User: The target is an HNH nuclease domain-containing protein: MHDGRRSRKTGCADFCHFDTRKKCEAAVLRHELTVLHLVPEELGGSNETQNKIFVPLWVAEQKRRIDLVTVLPMMRAGKLSRYEAIPVFRGSSFVPAEIAIHAQDPAGFSTTIDIW

The starting nanobody, numbered sequentially, is: QVQLVETGGGLVQPGGSLRLSCTASGFTFSDHYMRWVRQAPGKGLEWLSGITSSGSVKTYADSVKGRFTISRDNAKNTLYLQMNSLQPDDTAVYFCAAADNRYEGGRYYFNLDGYWGQGTQVTVSS

In silico complex, binder last:
Amino acid sequence: MHDGRRSRKTGCADFCHFDTRKKCEAAVLRHELTVLHLVPEELGGSNETQNKIFVPLWVAEQKRRIDLVTVLPMMRAGKLSRYEAIPVFRGSSFVPAEIAIHAQDPAGFSTTIDIW
Amino acid sequence: QVQLVETGGGLVQPGGSLRLSCTASGFTFSDHYMRWVRQAPGKGLEWLSGITSSGSVKTYADSVKGRFTISRDNAKNTLYLQMNSLQPDDTAVYFCAAADNRYEGGRYYFNLDGYWGQGTQVTVSS
């Protein structure tokens, strides 16, 4: 007799326990987290470790939409030339609490993705 | 010191082909997004093509799609533009450019107008 199947909880409170890279890497294997480029390759971002963060899958989907649907067309049209992505971490977690995105020159674009 | 040097320009007849090279030094070429841009006489800059650091994503302006091919050889620190079916309207100075990437203060930033070459002249004429 089975006592039922346990579901893994997801949400802001669960991200405080991702306090080592090994835990994050294990979560990527379980499809709870994914590795996301802060500056996506399509915008010229590198594969360096500093350009990679661990985020929930929905965060990666949202950020890629912002970057590829909004920012990239403006950069190709010459309306934006500079881009920054700023992860803000909480405690010892490797999963950022938010990502701030700023693009500028000569136009301006700013947004924040709240994660936890 | 950063340096980007374009070569391979010249005079070519309509319908002809030309291959441009851009050799980089003074920075880690394999970490940078690269692009080709041209400027026709009396005109502004026109973005033509871009390629990611790994070469995995290549993009083209509609005006050159199907005729031009961007590529890179990271072992040789060299960016290429293969230009086929050239027409008089392709006459311009062709520049390569590297994005300026830096990691500072826990942020990663990227500037498309980082480093530029001196340009190479391409002239398509009978």
């Amino acid at each position: 007799m089975h006592d039922g199947r346990r579901s893994r909880k997801t949400g802001c409170a669960d991200f405080c326990h991702f306090d080592t890279r090994k835990k994050c890497e294990a979560a990527v294997l379980r499809h709870e987290l994914t590795v996301l480029h802060l500056v996506p390759e399509e915008l010229g971002g590198s594969n360096e470790t500093q350009n990679k963060i661990f985020v929930p899958l929905w965060v990666a989907e949202q950020k890629r939409r912002i970057d590829l649907v909004t920012v990239l067309p403006m950069m190709r049209a010459g309306k934006l030339s500079r881009y920054e992505a700023i992860p803000v971490f909480r405690g010892s977690s490797f999963v950022p609490a938010e990502i701030a995105i700023h693009a500028q020159d000569p136009a301006g674009f700013s947004t924040t993705i709240d994660i936890w | 010191q950063v340096q980007l040097v374009e070569t391979g320009g010249g005079l070519v007849q309509p319908g002809g082909s030309l291959r441009l090279s851009c050799t980089a030094s003074g920075f880690t070429f394999s970490d940078h997004y690269m692009r080709w841009v041209r400027q026709a006489p009396g005109k502004g800059l026109e973005w033509l093509s871009g390629i990611t650091s790994s070469g995995s994503v290549k993009t083209y302006a509609d005006s050159v799609k199907g005729r031009f091919t961007i590529s890179r050889d990271n072992a040789k620190n060299t960016l290429y533009l293969q230009m086929n079916s050239l027409q008089p309207d392709d006459t311009a100075v062709y520049f390569c450019a590297a994005a300026d990437n830096r990691y500072e203060g826990g942020r990663y930033y990227f500037n498309l107008d980082g480093y530029w070459g001196q340009g190479t002249q391409v002239t398509v004429s009978s």

Model: All structures and effects on binding described here are computed predictions, not laboratory measurements.

User: The first trial is D113W, in the binder's CDR3. Is this variant worse at binding than the starting design?

Model: Yes, it is predicted to be worse. Neither version has a reliable placement on the target, so contacts cannot explain why. The starting design remains the baseline.

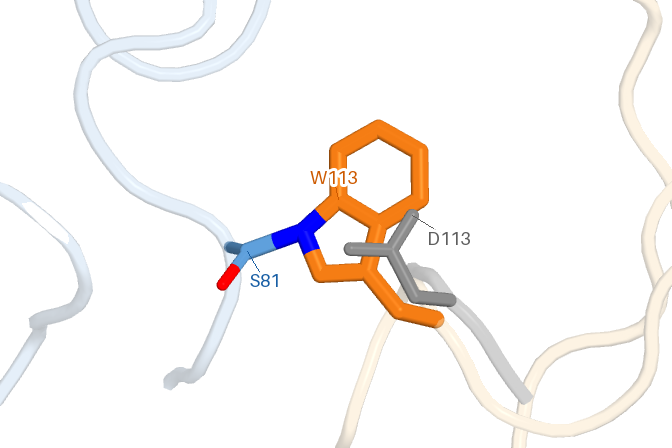
D113W is shown with target S81, with the old side chain gray, the new one orange and target residues blue. The close-ups each come from a single predicted structure, whose polar contacts are dashed; a bond that most other predictions lack is treated as absent in the text.

User: True or false: G106Y, also in CDR3, makes the nanobody a weaker binder.

Model: True, its predicted binding weakens. Tyrosine allows less backbone freedom than glycine, but without a dependable complex for either, the cause is unknown. G106 stays.

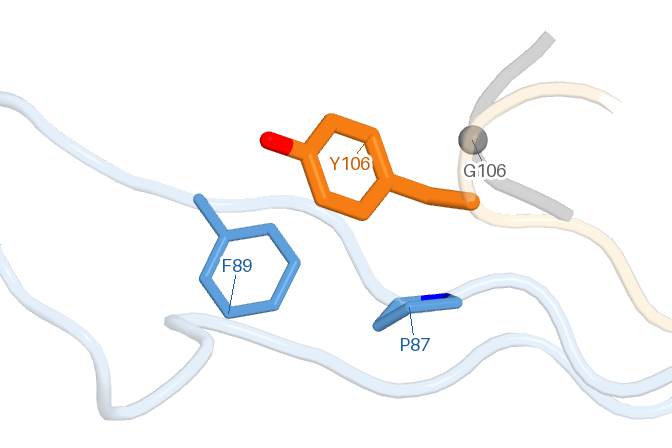
G106Y is shown with target P87 and F89.

User: Predict the consequence of CDR3's Y103L for target engagement.

Model: Weaker engagement is expected. How the binder sits is still uncertain, so no particular contact can be blamed. The baseline is unchanged.

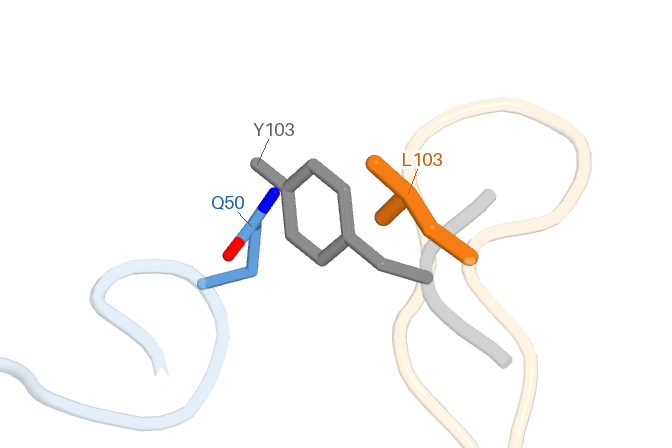
Y103L is shown with target Q50.

User: Would dropping F110V, in CDR3, from the panel mean missing a better binder?

Model: Yes, keep it; it is predicted to bind far better. The nanobody now adopts a well-defined position, with its V110 resting against target V39 and forming a backbone-to-backbone hydrogen bond with target Y83. Valine is compact and favors extended strands, so it may let CDR3 lie along the target's strand where phenylalanine is too bulky. F110V enters the baseline.

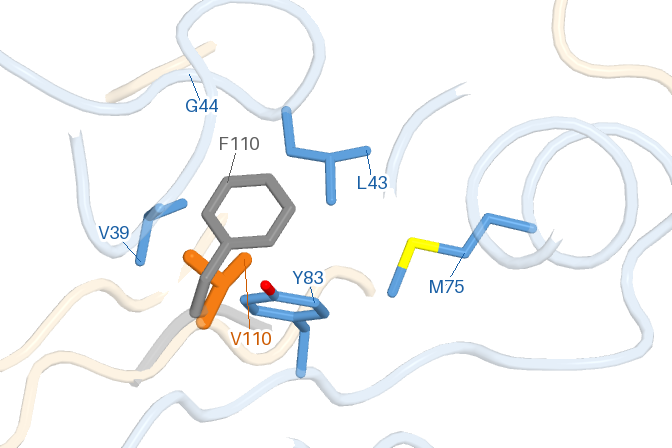
F110V is shown with target V39, L43, G44, M75 and Y83.

User: Is the CDR3 variant R107Y/D113H worse at binding than this baseline?

Model: Yes, far worse in the prediction. In the baseline, binder R107 forms a salt bridge with target E84 and lies against I86, while binder D113 only grazes target S81. With both replaced, the nanobody can no longer be placed reliably. The trial cannot tell which substitution is responsible, and neither is kept.

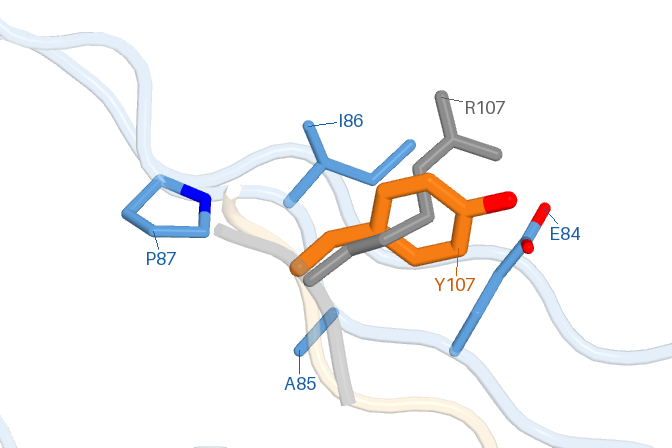
R107Y is shown with target E84, A85, I86 and P87.

User: True or false: V110L weakens binding to the target.

Model: True, modelled binding is weaker. Leucine keeps the backbone bond to target Y83 but meets L43 instead of V39. Elsewhere, binder V57 and L112 gain contact with target E41 and L80 respectively, while binder N111 leaves target R82. Since valine outperforms both leucine and phenylalanine, the site seems to suit a short, branched side chain. V110 stays.

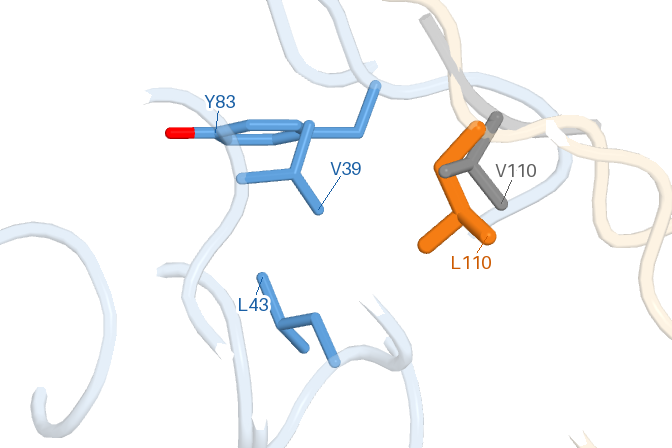
V110L is shown with target V39, L43 and Y83.

User: What do you predict R107S does to target engagement?

Model: Probably very little. Serine replaces the salt bridge to target E84 with a hydrogen bond and still touches target I86. A positive charge here therefore looks dispensable, at least when a polar contact survives. The baseline retains R107.

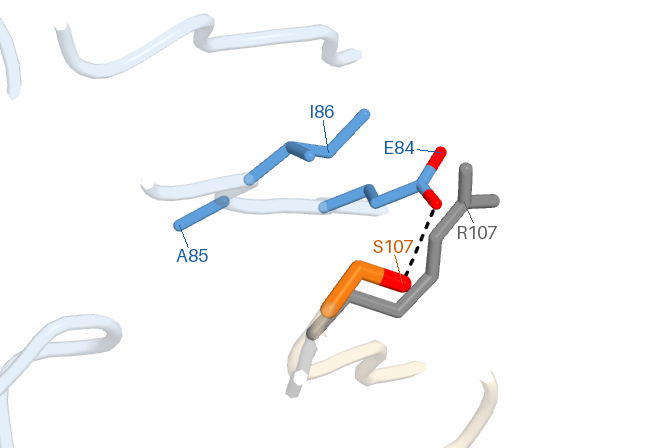
R107S is shown with target E84, A85 and I86.

User: Suppose I drop the CDR3 pair N101S/Y108N. Do I miss a better binder?

Model: No, drop it; predicted binding declines. Binder position 101 only brushes target G44 either way. Binder N108 keeps the contact with target N51 and the backbone bond to A85, but loses tyrosine's packing against V39. Hydrogen bonds appear from N108 to the backbone of target Q50 and from binder T59 to target R76. They may not make up for the lost nonpolar contact, although N101S could also contribute.

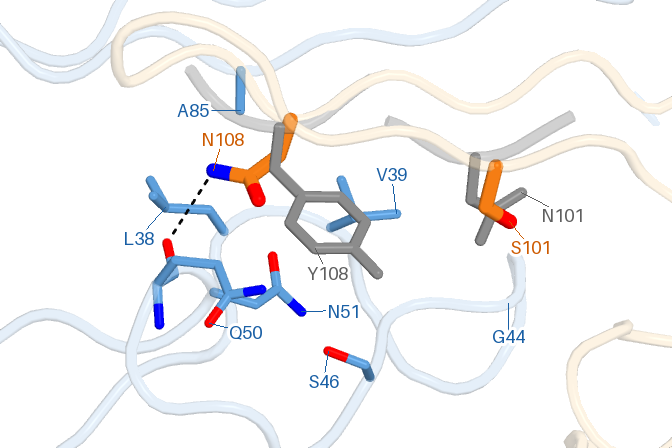
N101S/Y108N is shown with target L38, V39, G44, S46, Q50, N51 and A85.

User: Is Y109R, in CDR3, worse at binding than the baseline?

Model: No, it is predicted to be better. Tyrosine lies against target E84, and arginine preserves that packing while adding a salt bridge to the same glutamate. Pairing opposite charges plausibly explains the gain. Y109R is carried forward.

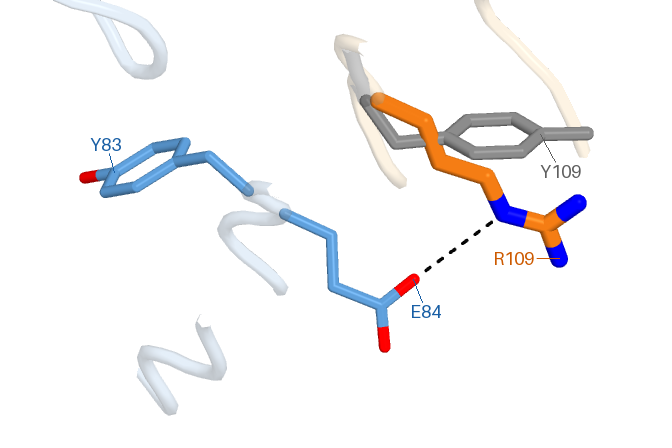
Y109R is shown with target Y83 and E84.

User: True or false: T52S/Y103F, spanning CDR2 and CDR3, makes a weaker binder.

Model: False, computed binding strengthens. Binder T52 skims target E41 and G44, whereas S52 skims only E41. Binder F103 sits against target Q50 just as tyrosine does, suggesting the hydroxyl is unnecessary there. Elsewhere, binder V57 gains packing against target E42, and binder Y108 gains a hydrogen bond to the backbone of target S46. The smaller side chains may let the loops settle, but neither earns the credit alone. Both join the baseline.

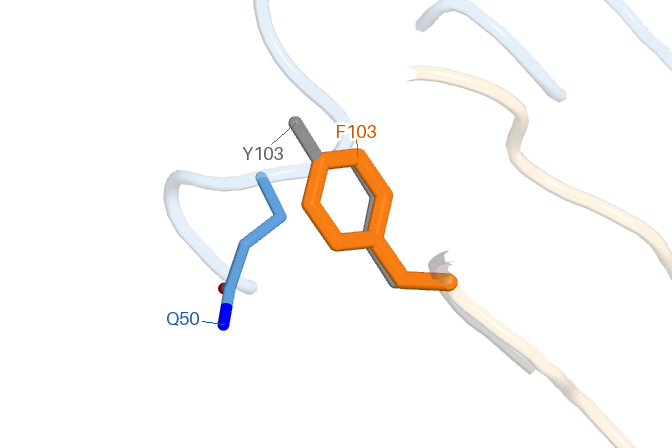
Y103F is shown with target Q50.

User: Predict how S56G, in CDR2, affects engagement.

Model: Essentially no change is expected. Serine has only a marginal contact with target E41, and glycine has no consistent partner, so there seems to be little to lose. S56 stays.

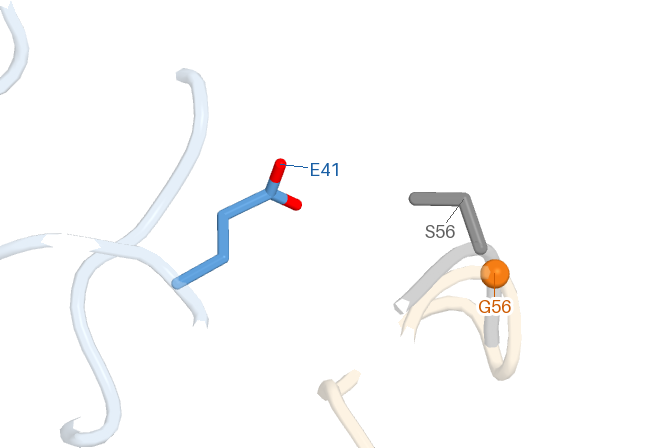
S56G is shown with target E41.

User: Would leaving S56Y off the panel cost me a better binder?

Model: No, it is predicted to bind about the same. Tyrosine gives up serine's faint touch on target E41 and finds no lasting contact. With both tiny and large replacements tolerated, this position appears peripheral. The baseline holds.

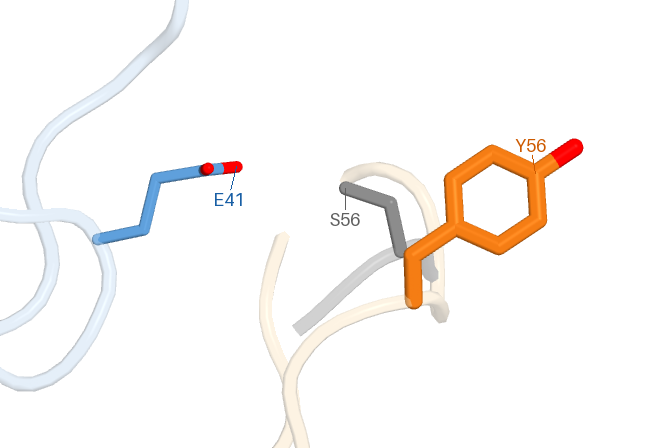
S56Y is shown with target E41.

User: Is the CDR2 variant S53Q worse at binding than the baseline?

Model: No, its predicted binding is better. Serine makes no persistent contact, while glutamine hydrogen-bonds to the backbone of target G44 and rests against S46. Its longer polar side chain apparently spans a gap that serine cannot. The backbone of binder framework residue L48 also gains a hydrogen bond to target R76. S53Q is adopted.

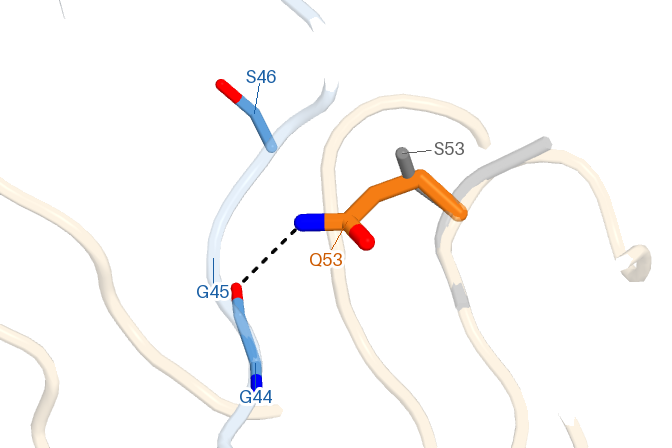
S53Q is shown with target G44, G45 and S46.

User: True or false: R109P weakens the nanobody's binding.

Model: True, and the predicted loss is large. In this baseline arginine lies against target E84, whereas proline scarcely reaches Y83 and E84. Neighboring binder Y108 loses its backbone bond to target A85, suggesting that proline's rigid ring distorts the strand pairing. The bond from binder L48 to target R76 also disappears, as does a potentially repulsive approach of binder D31 to target E48. R109 stays.

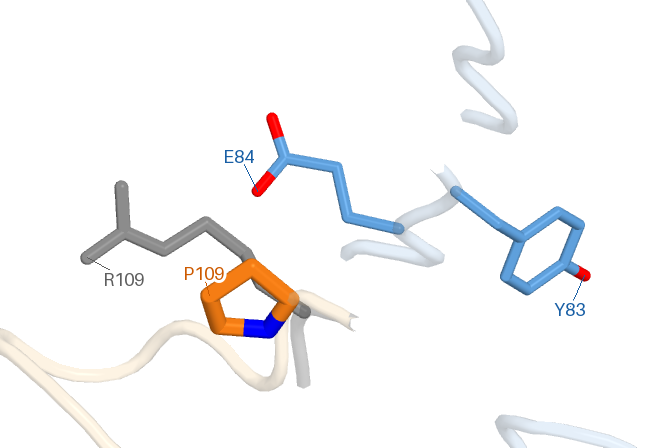
R109P is shown with target Y83 and E84.

User: What consequence do you predict for engagement with Y108M?

Model: Probably no real change. Methionine retains packing against target L38, V39 and N51 and the backbone bond to A85. It gains target Q50 but gives up G45 and the hydrogen bonds to S46. Binder L48 and V110 also lose their respective contacts with target R76 and G44. Taken with N101S/Y108N, this hints that nonpolar bulk matters more here than side-chain hydrogen bonds. The baseline keeps Y108.

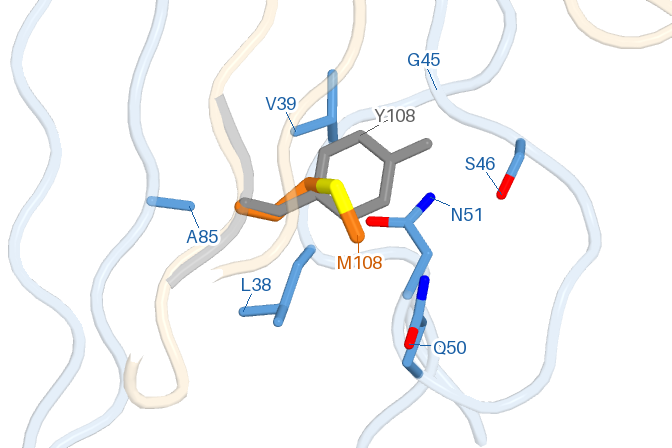
Y108M is shown with target L38, V39, G45, S46, Q50, N51 and A85.

User: Which design is best overall, and what does this target want from a binder?

Model: The best is T52S/S53Q/Y103F/Y109R/F110V, with a confidently modelled interface and far better predicted binding than the start: QVQLVETGGGLVQPGGSLRLSCTASGFTFSDHYMRWVRQAPGKGLEWLSGISQSGSVKTYADSVKGRFTISRDNAKNTLYLQMNSLQPDDTAVYFCAAADNRFEGGRYRVNLDGYWGQGTQVTVSS

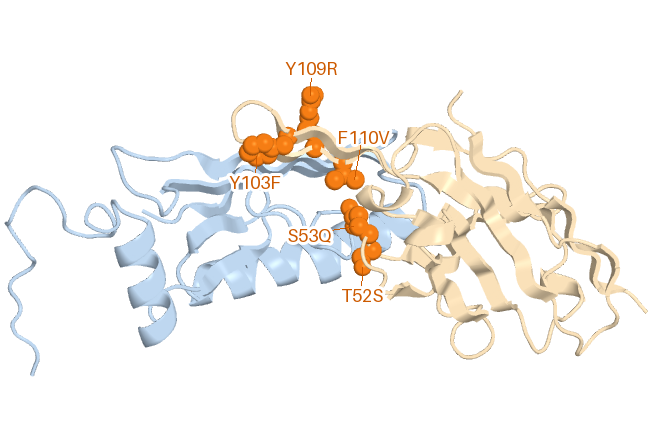
The whole final complex shows the target in pale blue, the binder in pale orange and side chains that differ from the start as orange spheres.

The predictions favor a CDR3 that runs along the target's strand, with binder Y108, V110 and L112 bonding backbone to backbone with target A85, Y83 and S81. They prefer compact valine at 110 and a sizeable, mostly nonpolar residue at 108, both against target V39. Near target E84, binder position 107 accepts arginine or serine. Position 109 prefers arginine, although the final model shows its packing without the earlier salt bridge.

Along the target loop from E41 to Q50, the predictions favor a long polar side chain at binder position 53, and S52 with F103 as a pair, while 56 is permissive. Binder Y33, V57 and T59 meet target E42, and framework W47 lies against the target helix at L72, M75 and R76, but no trial tests these positions.

The predictions argue against proline at 109, leucine or phenylalanine at 110, and the pairs R107Y/D113H and N101S/Y108N. D113W, G106Y and Y103L also fare worse, though only the starting design, with its uncertain placement, is tested with them.